# Substitutions at a nanobody interface with Cmr5

The target was the CRISPR type III-B/RAMP module-associated protein Cmr5 from an Acidobacteriota bacterium: MRNLAQKRARFALECVQEANRDLNETELEKFSSFAAGSPSVILQNGFGQALVFWLSKGKSRHLKVYDALGKWLKEQGFLKAFNADRRVELIEELCEMDQRKYLAAQKESLAFLEWYKRFANSNLGG

The starting binder was a 120-residue nanobody: QVQLVETGGGLVQAGGSLRLSCAASGNFRSISLFGWFRQAPGKQRELVAAIFRERFAVYADSVKGRFTISRDNTKGSVYLQMNSLKPEDTAVYYCAASNTLLSADSAAYWGRGTQVTVSS

A model of the two together, with the target as the first chain:
């Protein structure tokens, strides 16, 4: 049985591998750089604000990070569903969470992004 | 369908203020993301501000502290209060809306735009 840290790391690696398959070389460089700074966007601006900002920038690098978080939070039971065709529903579910659950989702997202950014900036995602 | 109409643009002196309004009509109650974008001559359209419902507001770095986005969900109106205007704020301002992605290239609905001109 894998513990949460092992599940988190494996899921993050799979998401980076998907991004590596989907993005061209120019987009991958921008993706790696954006992923490296993604925890700071949450810490500096707030969790909901970071997600809204990423949808409002809307480049492939933003959406890859956004979707990886959505999929992981669904896997961990924070979300009822995640669908890239209806991305705003992630933020709607966050609005319905009580403070304790919201902060737990934020903390988990930050922990996930630490693995995600490491893989995005290494040859292990390839 | 949703239709968006911007008003409130015009000519203003540097340091002045304008308030843009975006009136939504049609099936706008189901739309959660609204934003303001701008395009200066010869430039790409860029994000100015976005808001999720009445709750999460975000801003481009160039306008933080000077511009405020707000939304009245009951009227279906979105506002952009623009203070301390600079000549580089001169652009056509577009209201945009979506439930999926709100970017310069990919929003579900766009207004026709309103001109803002800031003279020195």
């Amino acid at each position: 049985m894998r513990n949460l840290a092992q599940k988190r790391a494996r899921f993050a690696l799979e998401c980076v591998q998907e991004a590596n398959r989907d993005l061209n070389e120019t987009e991958l460089e921008k993706f790696s750089s954006f992923a490296a700074g993604s925890p700071s966007v949450i810490l500096q601006n707030g969790f909901g604000q970071a997600l809204v900002f990423w949808l409002s920038k809307g480049k492939s690098r933003h959406l890859k990070v956004y979707d990886a978080l959505g999929k992981w939070l669904k896997e961990q039971g924070f979300l009822k569903a995640f669908n890239a065709d209806r991305r705003v529903e992630l933020i709607e579910e966050l609005c319905e969470m009580d403070q304790r659950k919201y902060l737990a989702a934020q903390k988990e997202s930050l922990a996930f992004l630490e693995w995600y950014k490491r893989f995005a900036n290494s040859n292990l995602g390839g | 369908q949703v239709q968006l109409v911007e008003t409130g643009g015009g000519l203003v002196q540097a340091g002045g203020s304008l308030r843009l309004s975006c009136a939504a009509s049609g099936n706008f109650r189901s739309i959660s993301l609204f934003g303001w974008f701008r395009q200066a001559p010869g430039k790409q359209r860029e994000l100015v501000a976005a808001i999720f419902r009445e709750r999460f507001a975000v801003y481009a770095d160039s306008v933080k502290g000077r511009f405020t986005i707000s939304r009245d969900n009951t009227k279906g109106s979105v506002y952009l209060q623009m203070n301390s205007l600079k000549p580089e704020d001169t652009a056509v301002y577009y209201c945009a809306a979506s439930n999926t992605l709100l970017s310069a290239d990919s929003a579900a609905y766009w207004g026709r735009g309103t001109q803002v001109t800031v003279s020195s």

The site comprised two helical stretches of Cmr5, around Gly48 to Lys57 and Arg87 to Glu96, plus neighbouring loops at Gly58 and Ala84 to Arg86. Numbering is sequential along each chain, not an antibody scheme. Every structure and binding outcome here came from computation rather than experiment.

## CDR1 and CDR3 near the target's Ala84 loop

Round 1 changed Ser32 to His and Thr100 to Asn. Ser32 had hydrogen-bonded to target Glu92, while Thr100 only grazed Cmr5. The variant was predicted to bind more tightly and became the parent, the design on which further substitutions were made. Asn100 hydrogen-bonded to the backbone of target Ala84 and Arg87, which may have outweighed the lost Glu92 bond.

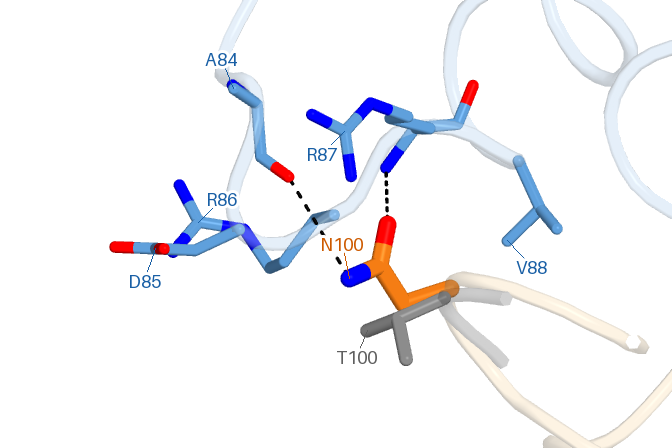
Thr100 to Asn, with the old side chain gray, the new one orange and target Ala84 to Val88 blue. The close-ups each come from a single predicted structure, whose polar contacts are dashed; only those that persist from model to model count as bonds in the text.

## CDR2 and its neighbours on the helices

Round 2 changed Phe56 to Gln and Val58 to Ser. Phe56 had rested against target Gly48, Gln49, Val52, Ile91 and Cys95, and Val58 against target Gln49, Val52 and Phe53. The prediction was that this greatly weakened binding, so the parent stayed. Gln56 bonded to the backbone of target Gln49 but no longer reached Ile91 or Cys95. Polar side chains probably covered this greasy patch poorly.

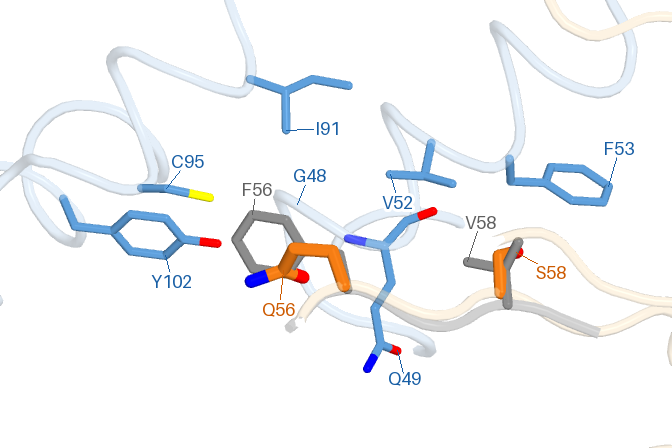
Phe56 to Gln and Val58 to Ser, with target Gln49, Val52, Phe53 and Ile91.

Round 3 paired Leu33 to Ile with Phe56 to Gln. Leu33 had touched target Leu55 and Val88, and Phe56 had spanned both helices. The computed binding outlook was strongly negative, and the pair was dropped. No reliable pose emerged; the substitution shared with round 2 cast suspicion on Gln56 without clearing Ile33.

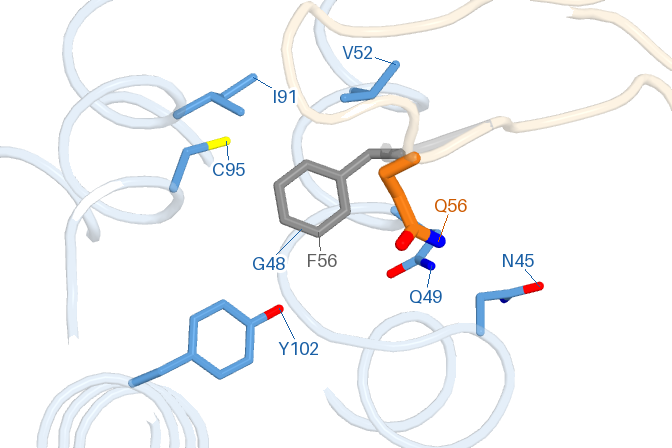
Phe56 to Gln, laid onto the earlier pose beside target Gly48, Val52 and Ile91.

Round 4 changed Ala50 to Arg and Asn99 to Ser. Ala50 had brushed target Val52 and Ser56, and Asn99 target Arg86 to Val88. If tested, the variant was expected to finish far behind the parent, which was kept. It could not be placed with confidence, though arginine may have been too bulky for alanine's space.

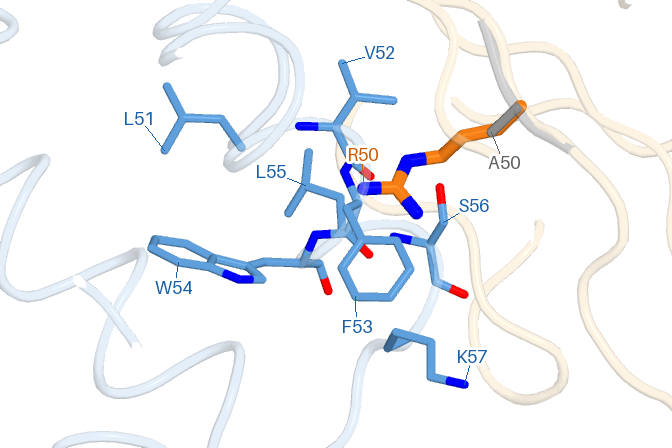
Ala50 to Arg, laid onto the earlier pose beside target Leu51 to Lys57.

## The polar rim

Round 5 changed Arg53 to Leu and Asn100 back to Thr. Arg53 had formed a salt bridge with target Glu96, and Asn100 had bonded to target Ala84 and Arg87. The predicted verdict was an impaired binder, which was set aside. Leu53 found no steady partner and Thr100 merely leaned on target Asp85, so either polar loss could have been responsible.

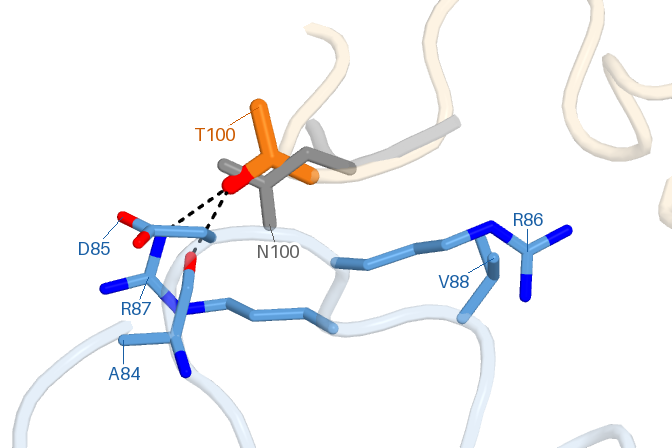
Asn100 to Thr, with target Ala84 to Val88.

Round 6 changed Ala57 to Pro and Val58 to Tyr. Ala57 had skimmed target Gln49, while Val58 lay against target Gln49, Val52 and Phe53. The modelled complex was about as tight as the parent's, and the parent stayed. Tyr58 exchanged target Val52 for Asn45, plausibly an even trade, and Pro57 remained peripheral.

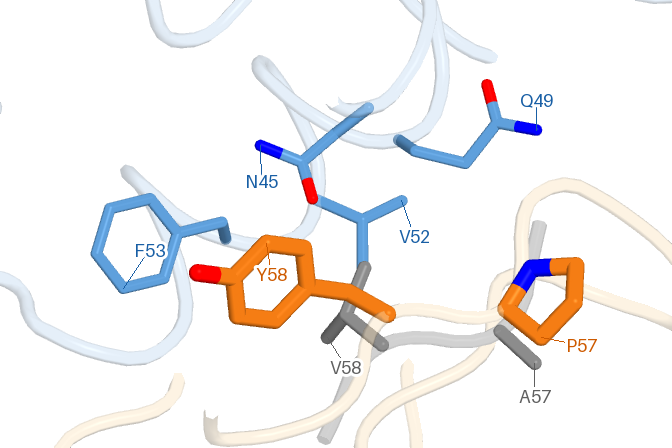
Val58 to Tyr and Ala57 to Pro, with target Asn45, Gln49, Val52 and Phe53.

## CDR1 and CDR3 around target Leu55

Round 7 changed Leu33 to Trp and Asp105 to Lys. Leu33 had sat against target Leu55 and Val88, and Asp105 had paired with target Lys59. Binding was predicted to weaken sharply, and neither substitution was kept. The pose was uncertain, but crowding by tryptophan and repulsion between lysines were both plausible.

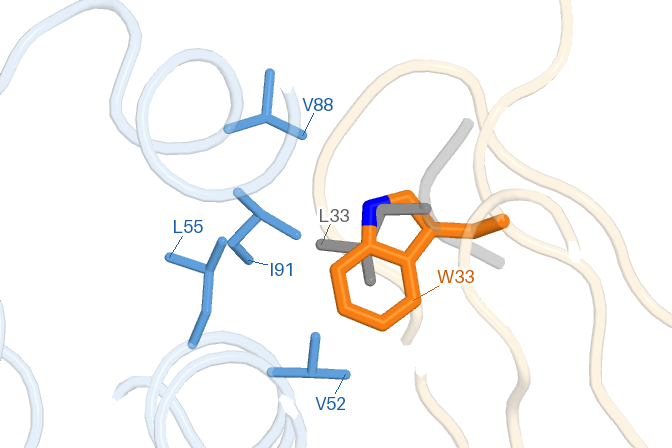
Leu33 to Trp, with target Val52, Leu55, Val88 and Ile91.

Round 8 changed Asn100 to Tyr and Leu102 to Ser. Asn100 had held the target's Ala84 loop, and Leu102 shared a backbone hydrogen bond with target Leu55. The computed outlook was negative, so the parent remained. Tyr100 only grazed target Leu55, and Ser102 target Gly58. Losing hydrogen bonds at both positions probably loosened CDR3.

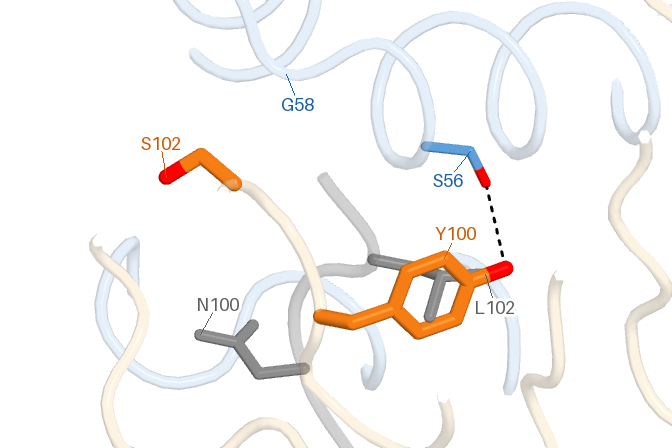
Asn100 to Tyr and Leu102 to Ser near target Ser56 and Gly58, with the old binder laid onto the new pose.

Round 9 changed His32 back to Ser and Ser103 to Tyr. His32 had scarcely reached target Glu92, and Ser103 had skirted target Leu55 to Gly58. In a test, this variant would be expected to come out ahead, and it became the parent. Ser32 regained its bond to target Glu92 and touched Val88, while Tyr103 lay against target Lys59. Either could have supplied the gain.

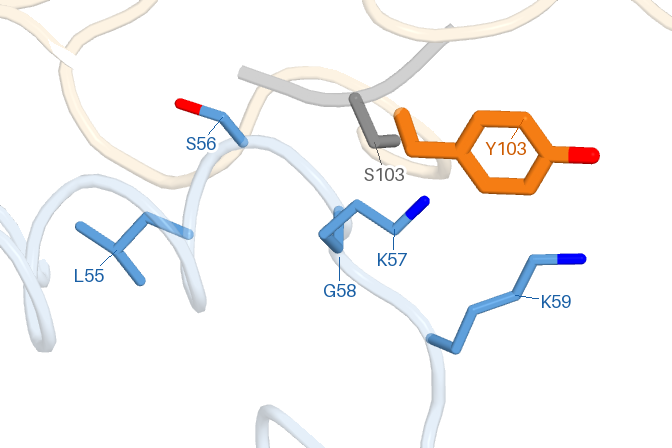
Ser103 to Tyr, with target Leu55 to Lys59.

Round 10 changed Ser30 to Gln and Leu33 to Lys. Ser30 had brushed target Arg86, and Leu33 had rested on target Leu55. The computed verdict was a severely impaired binder, and it was discarded. No dependable pose was found, though burying a charge among hydrophobic residues seemed the likelier problem.

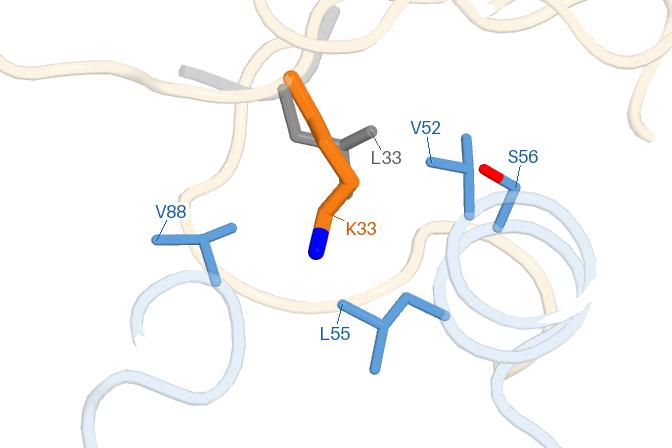
Leu33 to Lys, laid onto the earlier pose beside target Val52, Leu55 and Val88.

Round 11 changed Leu101 to Asn and Tyr103 back to Ser. Leu101 had contacted target Leu55 and Leu63, and Tyr103 target Lys59. The complex was modelled as tighter, making this the new parent. Asn101 kept leucine's partners, and both new residues touched target Gly58. Elsewhere, binder Arg53 gained a salt bridge to target Glu96. Smaller side chains may have let CDR3 settle closer, but neither substitution was tried alone.

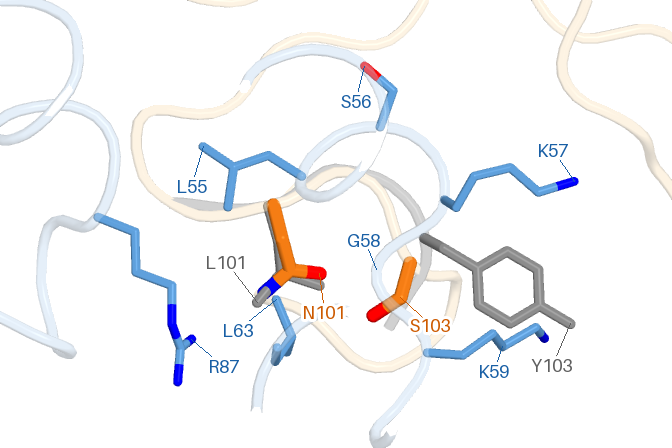
Leu101 to Asn and Tyr103 to Ser, with target Leu55, Gly58, Lys59 and Leu63.

Round 12 changed Asn101 to Asp and Leu102 to Phe. Asn101 had touched target Leu55, Gly58 and Leu63, and Leu102 target Leu55 and Ser56. The prediction left binding essentially unchanged, and the parent stood. Phe102 preserved the backbone bond to target Leu55. Asp101 gained a salt bridge with target Arg87, perhaps offset by binder Asn99 losing its backbone bonds to target Arg87 and Val88.

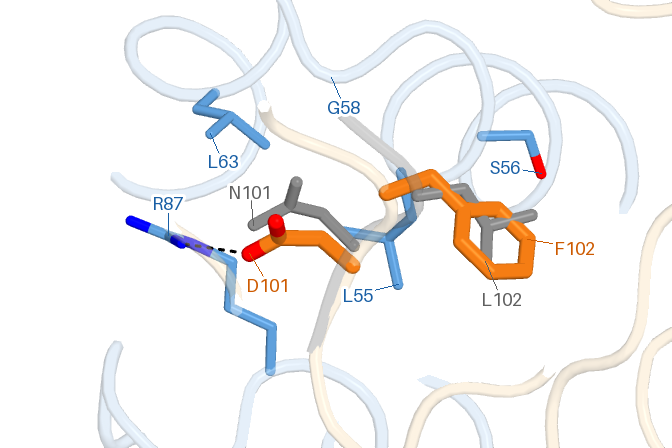
Asn101 to Asp and Leu102 to Phe, with target Leu55, Ser56, Leu63 and Arg87.

## Along the target's Glu92 helix

Round 13 changed Arg53 to Leu and Asn101 to Ala. Arg53 had bridged to target Glu92 and Glu96, while Asn101 sat against target Leu55, Gly58 and Leu63. The computed outlook was neutral, and the parent was retained. Leu53 only grazed target Cys95, while Ala101 still reached target Leu55 and Leu63. The salt bridges apparently added little, which hinted that round 5 had suffered more from losing Asn100.

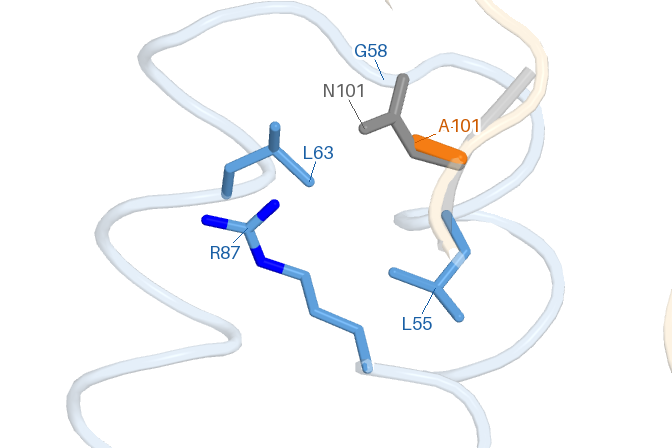
Asn101 to Ala, with target Leu55, Gly58, Leu63 and Arg87.

Round 14 changed Phe52 to Met and Asn100 to Tyr. Phe52 had covered target Val52, Val88, Ile91, Glu92 and Cys95, and Asn100 had bonded to target Ala84, Asp85 and Arg87. If tested, the variant was expected to finish level with the parent, which stayed. Met52 covered the same patch, and Tyr100 made backbone bonds to target Arg87 and Val88. Unlike in round 8, CDR3 kept its hold here, which may explain the tolerance for tyrosine.

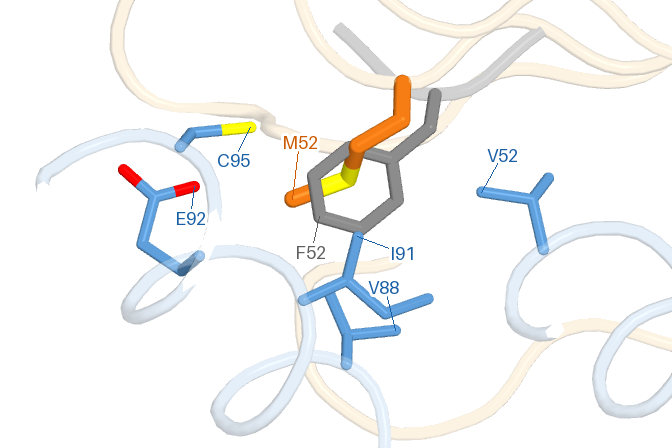
Phe52 to Met, with target Val52, Val88, Ile91, Glu92 and Cys95.

Round 15 changed Phe56 to Asp and Asn100 to Met. Phe56 had lain across target Gly48, Gln49, Val52 and Ile91, with Asn100 at the target's Ala84 loop. The predicted verdict was a far poorer binder, and it was dropped. The nanobody adopted a different pose, with Asp56 pairing with target Lys57 and Met100 hardly engaged. The hydrophobic patch probably could not accommodate a carboxylate.

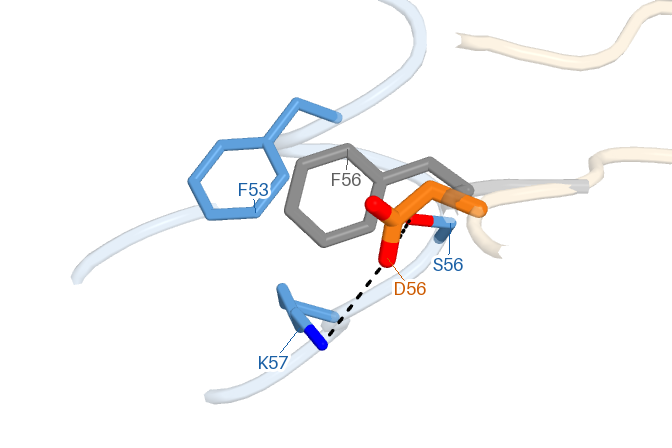
Phe56 to Asp near target Phe53, Ser56 and Lys57, with the old binder laid onto the new pose.

Round 16 changed Ser30 to Arg and Phe52 to Leu. Ser30 had skimmed target Arg86, and Phe52 had spanned both helices. The variant was predicted to bind about as tightly as the parent and was not adopted. Arg30 stayed marginal, while Leu52 kept target Val52, Val88 and Ile91, apparently the part of the patch that mattered.

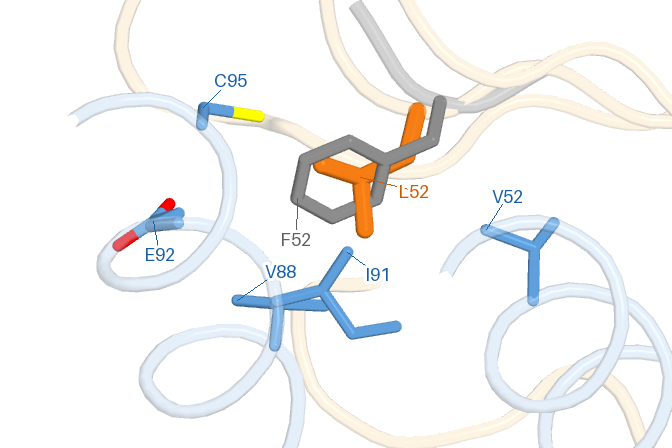
Phe52 to Leu, with target Val52, Val88, Ile91, Glu92 and Cys95.

## The whole interface

The best design came from round 11 and was predicted to bind far better than the start, differing only by Thr100 to Asn and Leu101 to Asn: QVQLVETGGGLVQAGGSLRLSCAASGNFRSISLFGWFRQAPGKQRELVAAIFRERFAVYADSVKGRFTISRDNTKGSVYLQMNSLKPEDTAVYYCAASNNNLSADSAAYWGRGTQVTVSS

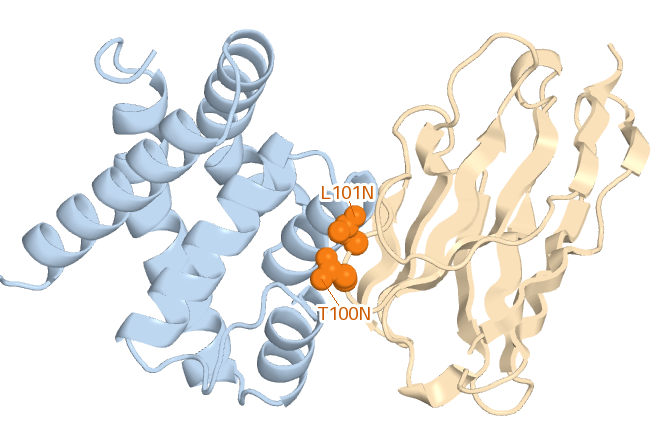
The final complex, with Cmr5 pale blue, the nanobody pale orange and its Asn100 and Asn101 side chains as orange spheres.

The predictions favored hydrophobic cover for the target's helices from binder Leu33, Phe52, Phe56 and Val58. Position 52 also accepted Met or Leu, and position 58 accepted Tyr. Around that core, they favored hydrogen bonds from binder Ser32 to target Glu92, from positions 99 and 100 to target Ala84 through Val88, and from the backbone of position 102 to target Leu55. Asn suited position 100, compact Asn, Asp or Ala fitted 101, and Leu or Phe served at 102.

They disfavored variants with polar or charged residues at binder position 56, replacements for Leu33, Arg at 50, or a loosened CDR3, while extra salt bridges brought no clear reward. Because substitutions came in pairs, these preferences for individual positions remain inferences.